Target, a type II toxin-antitoxin system RelE/ParE family toxin from Myxococcia: MTRYRILPPAKEELRNASRWYEEQREGLGHVLLDEFEERLGLALEQPQAGTIVGVTARGLPIRRHRLRRFARYSILMFVDEDGTPTVLAFSHSSRDPEHWKDRIR

Starting binder, an antibody Fv: VH: QVQLQESGPGLVKPSETLSLTCTVSGYLLSHFSYWGWIRQPPGKGLEWIGSIDNKGNTVYNPSLKTRVTISVDTSKNQFSLKLSSVTAADTAVYYCARIRVLSPDDYGDPIGYFEIWGQGTMVTVSS VL: QSALTQPPSASGSPGQSVTISCTGTSSDVGRYPEVSWYQQHPGKAPKLMIYENSYRESGVPDRFSGSKSGNTASLTVSGLQAEDEADYYCSSVDSNFRFVFGGGTKLTVL

The predicted pose of the binder on its target:
């Protein structure tokens, strides 16, 4: 089966967003999760896509992939040295644009 | 709104191959996704048969592995089940389902559950 | 034999609480870290109720709750109602993406 990593703070951000949209309308949290997986899949197929917003301590590019329907959210990820994609943030545009930088190693 | 619909023959003769298709609407199977087949003999519990991802990678229940083939057809947005050499023990309701999978951080242990189910289709194995 | 063991039945009166257990074998501690729960009414497909041990699925009443302690997951139904009479299954997945279901629990509302 295909695998990816999601850091605990990023997983919590995704869950919080999904829960918030579910409270706005039944089923909308599931739509958010579907778009997250769609965007993640596209990012894995197109490794040069996405805006570079930083680098890891080992120089790996960290790329931002904006959601389409939920355009205030972005996936921040890098491809780890073992080839495994790692999601380090699911970031809302209202947050400090650098809120995730203490997660880099 | 993801929806799943099972289709296929409701009657299969012993020793033949059971063949079912699950049609997915509301999500493209070419995208990152996981899908499963589950069965339930009359009056009995649920049994996971196997799973497939959008790339065609499969995992099968070891008890069925020698007889099971699951495949995906992204052009039709369908995935399918074939179970060979059936007997009366294979009589069951067959469900397809969307699997939501999240890999845990650094552990490699997946988190997985059957988020959305089809309505199920009864398959009877009889002469 | 399923790697997840459930009691075959449980019962309670309307308004009471019932807890259904889902226990891995003692040699499997940590093998199934996350449990999901499914409700199935007669003739119907299973419906996801709880995922990742304790999170309620969309549209599930808050009287359904899940927890896990050690090798045992629990589904608690509080304020029991007639429509809660159904079969309940737990499920999990291992590090090789192999899924397992518990044997199921028939919940009767008295």
């Amino acid at each position: 089966m295909t695998r990816y990593r999601i850091l605990p703070p990023a997983k919590e951000e995704l869950r919080n967003a999904s829960r918030w949209y579910e409270e706005q309308r039944e089923g909308l949290g599931h739509v958010l999760l579907d778009e997250f997986e769609e965007r993640l899949g596209l990012a894995l197929e197109q490794p040069q896509a996405g805006t570079i917003v930083g680098v890891t301590a080992r120089g790996l590019p960290i790329r931002r992939h904006r959601l389409r329907r939920f355009a205030r959210y972005s996936i921040l990820m890098f491809v780890d040295e073992d080839g495994t994609p790692t999601v380090l943030a699911f970031s809302h545009s209202s947050r400090d644009p650098e809120h995730w930088k203490d997660r880099i190693r | 709104q993801v929806q799943l619909q099972e289709s296929g023959p409701g009657l299969v003769k012993p020793s033949e191959t059971l063949s079912l298709t699950c049609t997915v609407s509301g999500y493209l199977l070419s995208h990152f996704s996981y899908w499963g087949w589950i069965r339930q003999p009359p009056g009995k519990g649920l049994e996971w048969i196997g799973s497939i991802d959008n790339k065609g990678n499969t995992v099968y229940n070891p008890s069925l592995k020698t007889r099971v083939t699951i495949s995906v057809d992204t052009s039709k947005n369908q995935f399918s089940l074939k179970l060979s050499s059936v007997t009366a023990a294979d009589t069951a309701v067959y469900y397809c389902a969307r699997i939501r999978v999240l890999s845990p951080d650094d552990y490699g242990d997946p988190i997985g559950y059957f988020e959305i189910w089809g309505q199920g289709t009864m398959v009877t194995v009889s002469s | 034999q399923s790697a997840l063991t459930q009691p075959p039945s449980a019962s309670g009166s309307p308004g009471q609480s019932v807890t259904i257990s889902c226990t891995g074998t003692s040699s499997d501690v940590g093998r199934y870290p996350e449990v999901s729960w499914y409700q199935q009414h007669p003739g119907k497909a299973p419906k996801l109720m709880i995922y990742e041990n304790s999170y309620r699925e969309s549209g599930v009443p808050d009287r359904f709750s899940g927890s896990k302690s050690g090798n045992t997951a629990s589904l608690t139904v509080s304020g029991l109602q007639a429509e809660d009479e159904a079969d309940y299954y737990c499920s999990s997945v291992d590090s090789n993406f192999r899924f397992v279901f518990g044997g199921g629990t028939k919940l009767t509302v008295l």

The site combines the target's N-terminal stretch, Met1 to Pro8, with helical surfaces carrying basic Lys11 and Arg15 and acidic Glu22, Asp34, Glu37 and Glu38. Binder residues are marked HC or LC, for heavy or light chain, and numbered sequentially along each; unmarked residues belong to the target. Every structure and every effect on binding here is computed, not measured. Each round edits the template, the best design so far.

Round 1 combines HC Val59→Thr, HC Ser103→Thr, LC Tyr55→Lys and LC Phe97→Leu. In simulations, the variant binds far less favorably than the template, with no reliable pose. In the template, HC Val59 and LC Phe97 rest on Met1, HC Ser103 hydrogen-bonds to the Tyr4 backbone, and LC Tyr55 to Arg15. A lysine beside Arg15 could be repelled, but no edit is isolated.

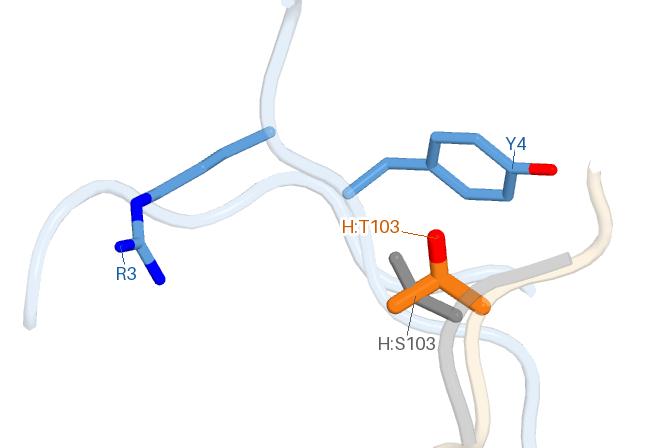
HC Ser103→Thr near Arg3 and Tyr4, with the old side chain gray, the new one orange and target residues blue. The close-ups each come from a single predicted structure, whose polar contacts are dashed; the description keeps to bonds found in a majority of the models.

Round 2 makes HC Arg100→Glu. Predicted binding deteriorates sharply. This CDR-H3 arginine lies against Leu33 and Glu37 and forms salt bridges with Asp34 and Glu37. The variant cannot be placed with confidence, plausibly because it gives up both bridges and brings negative charge to an acidic patch.

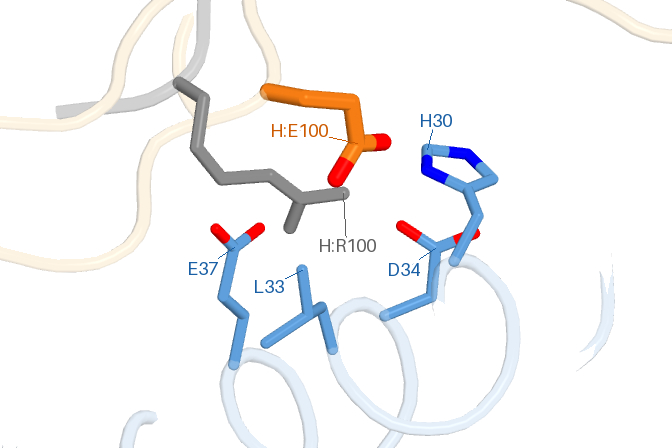
HC Arg100→Glu with His30, Leu33, Asp34 and Glu37.

Round 3 pairs HC Tyr34→Phe with LC Phe97→Tyr. The edits leave predicted binding about unchanged, and the template stays. Both rings touch Met1 before and after, suggesting that the aromatic surface matters more to this methionine than the hydroxyl does.

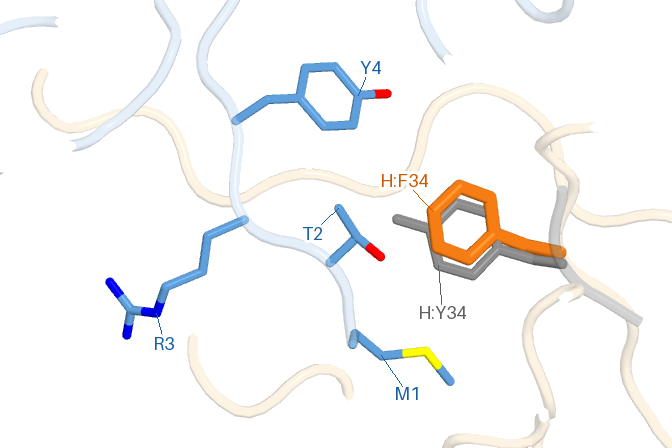
HC Tyr34→Phe with Met1, Thr2, Arg3 and Tyr4.

Round 4 brings HC Leu102→Asp, HC Gly108→Ile, LC Tyr55→Phe and LC Ser95→Ile. Binding is expected to fall far below the template's, and no dependable pose emerges. Originally HC Leu102 grazes Tyr4 and Lys11, HC Gly108 grazes Arg3, and the LC Ser95 backbone hydrogen-bonds to Arg3. Two bulky isoleucines may crowd that region, while LC Phe55 lacks the hydroxyl to bond with Arg15; the causes cannot be separated.

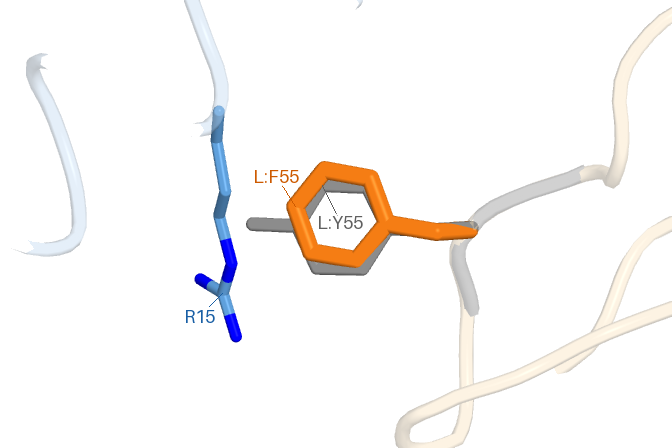
LC Tyr55→Phe beside Arg15, with the variant laid onto the earlier design's pose.

Round 5 tries HC Phe32→Glu, HC Tyr34→Arg, HC Asp53→Leu and HC Leu102→Met. All told, the variant is predicted to bind much more weakly, and its placement is uncertain. HC Phe32, in CDR-H1, normally covers Thr2, Tyr4, Glu37, Gly41 and Leu44, while HC Tyr34 and HC Asp53 flank Met1. Putting charges in place of two rings on largely nonpolar surfaces is a likely cost, though four edits share the result.

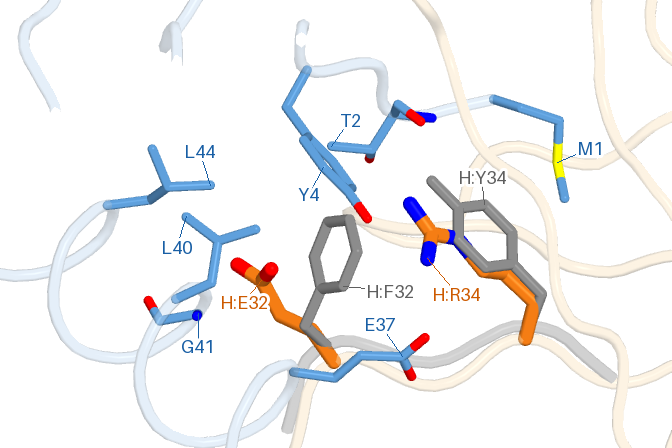
HC Phe32→Glu and HC Tyr34→Arg, laid onto the earlier design's pose, with Met1, Thr2, Tyr4, Glu37, Leu40, Gly41 and Leu44.

Round 6 joins HC Asp53→Gly with LC Ser58→Ala. The modelled variant binds less favorably than the template. Glycine gives up the CDR-H2 aspartate's contact with Met1, and the CDR-L2 alanine still touches Glu22 but cannot keep serine's hydrogen bond. Either loss could account for the drop.

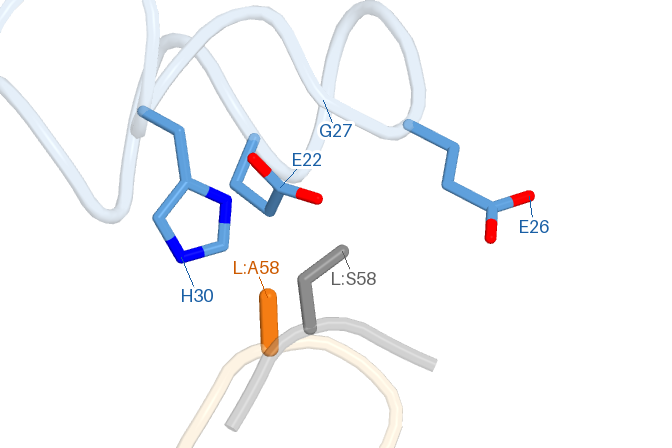
LC Ser58→Ala with Glu22, Glu26, Gly27 and His30.

Round 7 makes HC Arg100→Ser. Binding probably deteriorates a great deal, and no trustworthy pose remains. Serine is short and neutral, so repulsion is not needed for a large loss here. Removing arginine's charge and reach toward Asp34 and Glu37 seems enough.

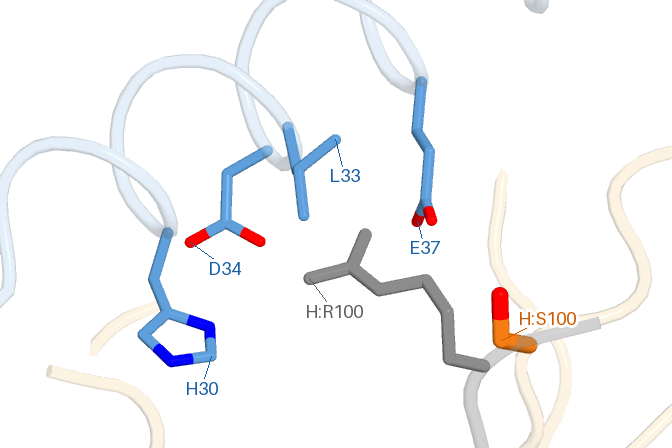
HC Arg100→Ser with His30, Leu33, Asp34 and Glu37.

Round 8 pairs HC Arg100→Ala with LC Phe97→Trp. The edits greatly weaken predicted binding and leave the pose unresolved. Alanine cannot form the salt bridges either, which probably suffices to explain the result, so little is learned about a larger ring beside Met1.

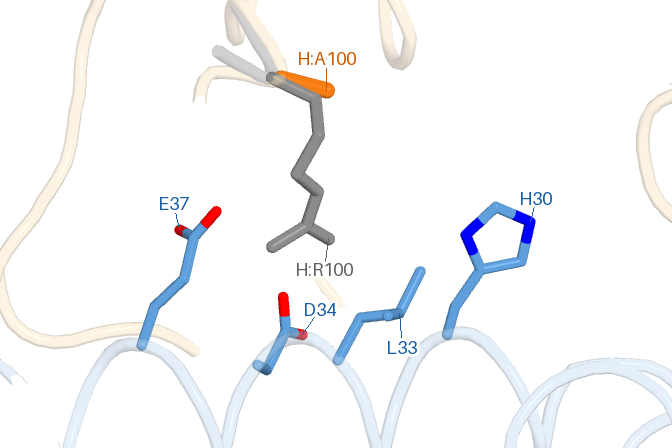
HC Arg100→Ala, laid onto the earlier design's pose, with His30, Leu33, Asp34 and Glu37.

Round 9 combines HC Asn57→Ser and HC Asp105→Ile. Binding is expected to increase, and this variant becomes the template. HC Ser57 hydrogen-bonds to the backbone of Met1, which asparagine only brushed. HC Asp105 touched Pro8, whereas isoleucine lies against Arg3 and makes a backbone-to-backbone hydrogen bond with Tyr4. Elsewhere, HC Asp106 gains a salt bridge to Lys11 and HC Ile111 packs against it, while HC Asp53 leaves Met1. CDR-H3 appears to settle more closely along the N-terminal stretch, but neither edit can claim the gain alone.

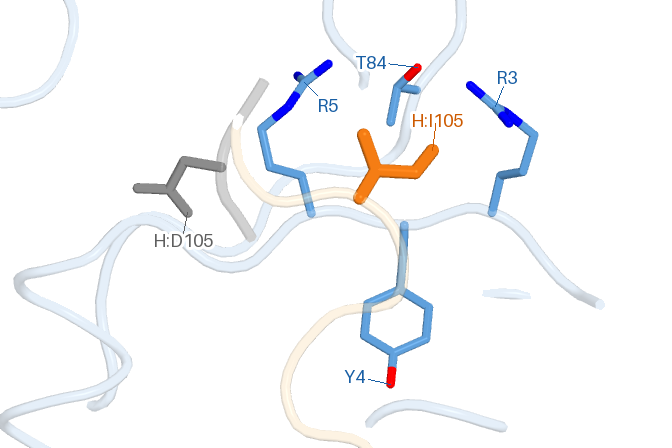
HC Asp105→Ile with Arg3, Tyr4, Arg5 and Thr84, the old binder laid onto the new pose.

Round 10 tests HC Ser33→Asn, HC Ser103→Asn, LC Tyr51→Val and LC Glu57→Met. Taken together, they give much weaker predicted binding. HC Asn33 adds a hydrogen bond to Glu37, HC Asn103 meets Ile6 and Lys11, and the framework residue LC Val51 grazes Arg15. However, LC Met57 loses glutamate's hydrogen bond to His30, and the HC Ile105–Tyr4 backbone bond, HC Asp106–Lys11 bridge and HC Phe32–Leu40 contact disappear. These losses seem to outweigh the gains, which also include bonds from HC Tyr113 to Arg15 and LC Glu52 to Lys11.

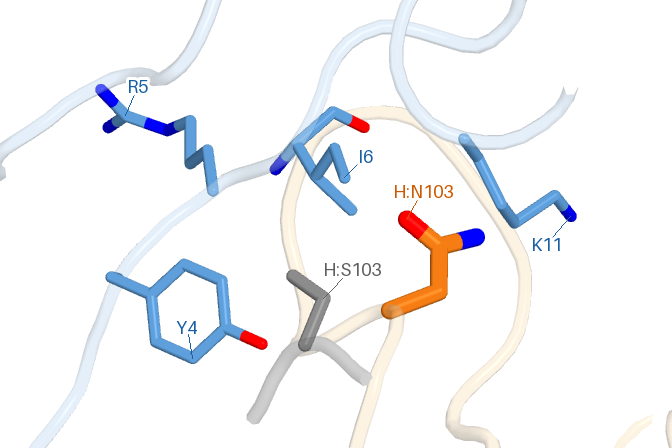
HC Ser103→Asn with Tyr4, Arg5, Ile6 and Lys11.

Round 11 makes HC Phe32→Leu. In the modelled complex, the variant binds more favorably and takes over as the template. Leucine keeps the ring's contacts with Thr2, Tyr4, Glu37, Leu40 and Gly41 but no longer reaches Leu44, and LC Tyr55 loses its hydrogen bond to Arg15. The contacts alone do not explain the gain; a smaller hydrophobic side chain may simply sit more comfortably against the helix.

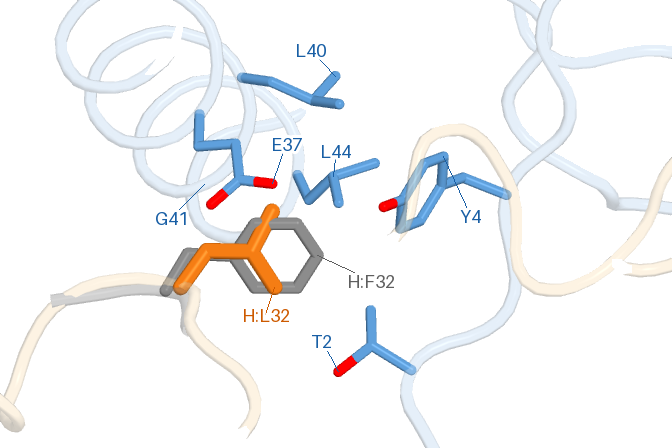
HC Phe32→Leu with Thr2, Tyr4, Glu37, Leu40, Gly41 and Leu44.

Round 12 introduces HC His31→Asn, HC Tyr34→Phe, HC Thr58→Ala and HC Ile111→Asp. Binding probably improves, and all four carry forward into the template. HC Asn31 and HC Phe34 keep their predecessors' contacts with Glu38 and Met1, and HC position 58 still makes no steady contact. HC Asp111 turns a packing contact with Lys11 into a salt bridge, as HC Asp106 loses its own. HC Leu102 gains contact with Lys11 and HC Ile105 with Arg5, while HC Arg100 drops a hydrogen bond to the Leu33 backbone. The new charge pair is a plausible contributor, but is not tested alone.

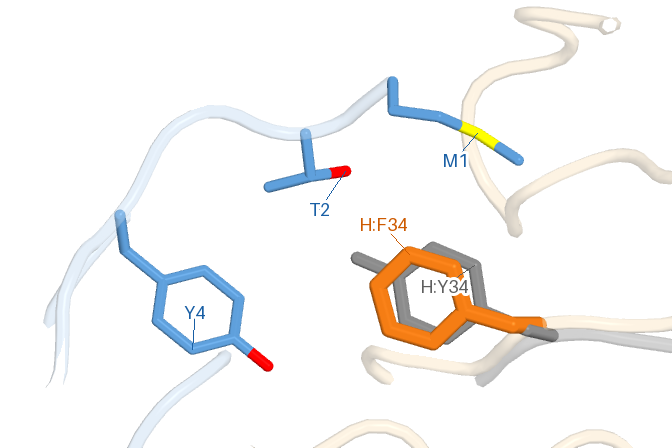
HC Tyr34→Phe with Met1, Thr2 and Tyr4.

Round 13 combines HC Tyr27→Lys, HC Ile52→Lys, HC Arg100→Val and LC Ser58→Thr. The edits weaken predicted binding severely, leaving no credible pose. They alter the ring lying on Asp34 and Glu38, a slight contact with Met1, and the hydrogen-bond partner of Glu22. Valine also removes the HC Arg100 salt bridges, which by itself could explain the loss.

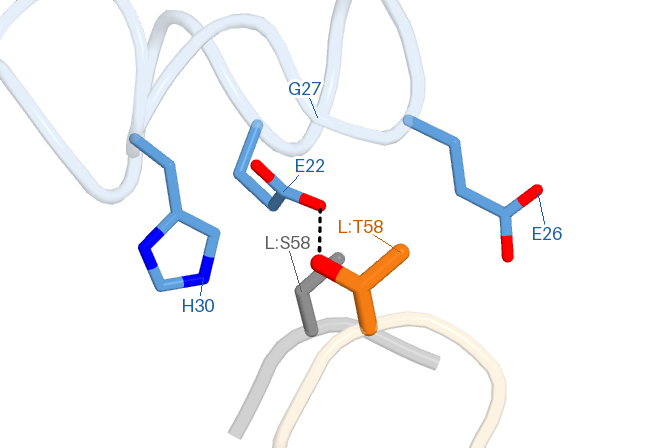
LC Ser58→Thr with Glu22, Glu26, Gly27 and His30.

Round 14 makes HC Ser103→Thr alone. Binding is expected to decrease relative to the template. Serine by now packs against Ile6 and hydrogen-bonds to its backbone, whereas threonine only skims Ile6 and Lys11. The extra methyl probably keeps the hydroxyl from its partner, and a new contact between HC Leu102 and Leu14 does not compensate.

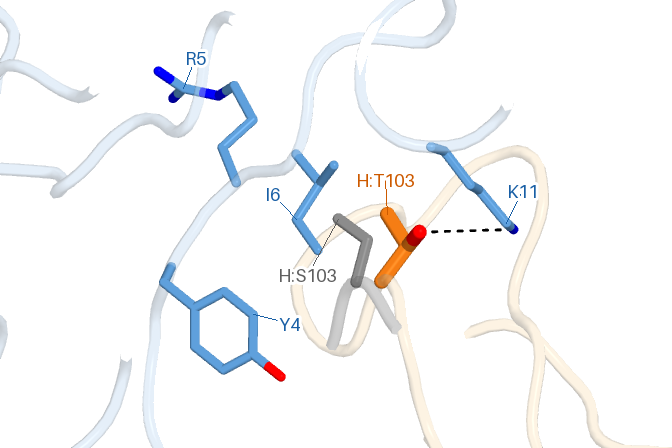
HC Ser103→Thr with Tyr4, Arg5, Ile6 and Lys11.

Round 15 pairs HC Pro104→Tyr with LC Pro33→Asp. Overall, the variant is predicted to bind far more weakly. HC Pro104 rests on Tyr4, but tyrosine merely grazes Arg5; LC position 33 has no steady contact either way. HC Ser103 loses its bond to Ile6 and HC Glu115 nears the like-charged Asp34, although HC Arg100 regains its Leu33 bond and LC Glu52 pairs with Lys11. Losing proline's rigidity may reshape CDR-H3, but an indirect effect of the LC edit remains possible.

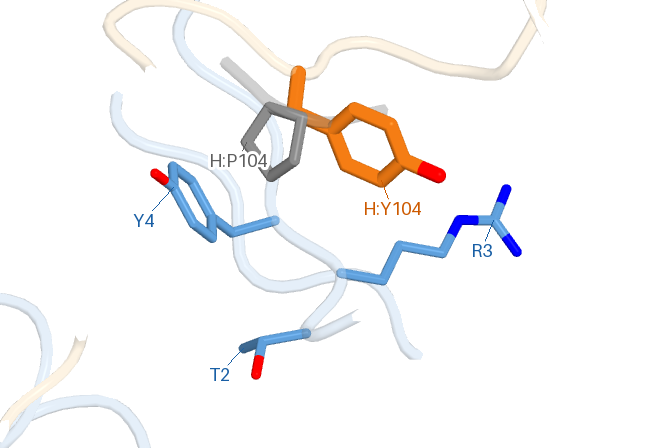
HC Pro104→Tyr with Thr2, Arg3 and Tyr4.

Round 16 tries HC Leu32→Gln, HC Val59→Ile, HC Asp111→Gln and LC Ser58→Arg. In simulations, the variant binds far less favorably than the template and finds no convincing pose. The glutamines put a polar group on the patch around Tyr4 and Leu40 and remove a charge that pairs with Lys11. The other edits add bulk beside Met1 and Glu22. Any of these could contribute.

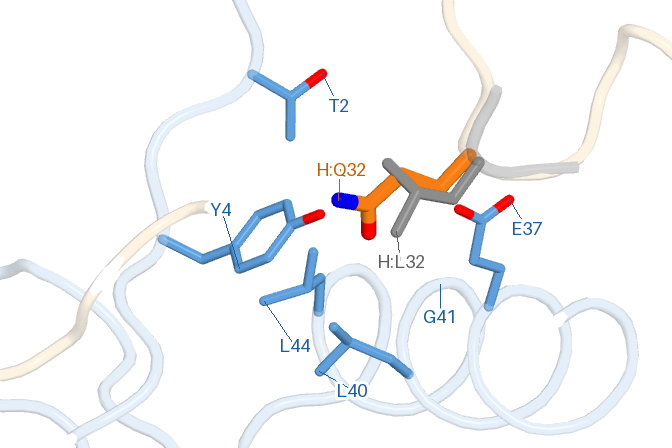
HC Leu32→Gln, laid onto the earlier design's pose, with Thr2, Tyr4, Glu37, Leu40, Gly41 and Leu44.

The best design is the round 12 template, which has a confidently modelled interface and is predicted to bind far better than the start. It carries HC His31→Asn, Phe32→Leu, Tyr34→Phe, Asn57→Ser, Thr58→Ala, Asp105→Ile and Ile111→Asp, with the LC unchanged.

Final sequence: VH: QVQLQESGPGLVKPSETLSLTCTVSGYLLSNLSFWGWIRQPPGKGLEWIGSIDNKGSAVYNPSLKTRVTISVDTSKNQFSLKLSSVTAADTAVYYCARIRVLSPIDYGDPDGYFEIWGQGTMVTVSS VL: QSALTQPPSASGSPGQSVTISCTGTSSDVGRYPEVSWYQQHPGKAPKLMIYENSYRESGVPDRFSGSKSGNTASLTVSGLQAEDEADYYCSSVDSNFRFVFGGGTKLTVL

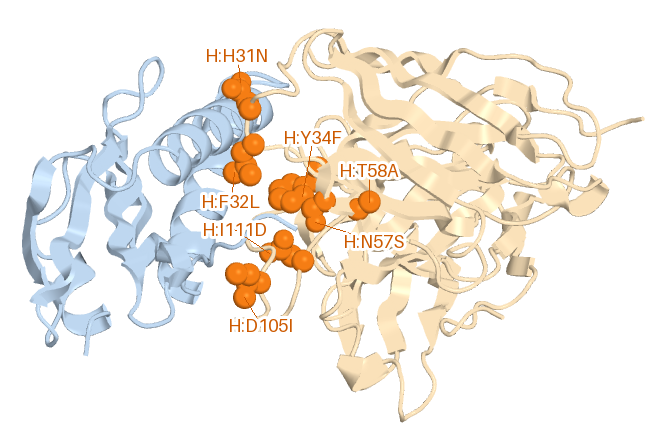
The whole final complex, with the target pale blue, the binder pale orange and side chains that differ from the start as orange spheres.

Against this target, the predictions most clearly favor arginine at HC 100, which bridges Asp34 and Glu37 alongside HC Arg98. They also favor leucine over phenylalanine at HC 32, and a CDR-H3 that follows Arg3 to Ile6 closely, with serine at HC 103. Support for HC Pro104, HC Ile105 and HC Ser57 comes only from combined edits, as does that for an acid at HC 111 facing Lys11. The best model surrounds Met1 with nonpolar side chains at HC 34, HC 59 and LC 97, and keeps polar partners for Arg15, His30 and Glu22 at LC 52, 57 and 58. The predictions argue against neutral or acidic replacements at HC 100 and extra bulk at HC 103 and, less certainly, against polar residues at HC 32 or removing the proline at HC 104.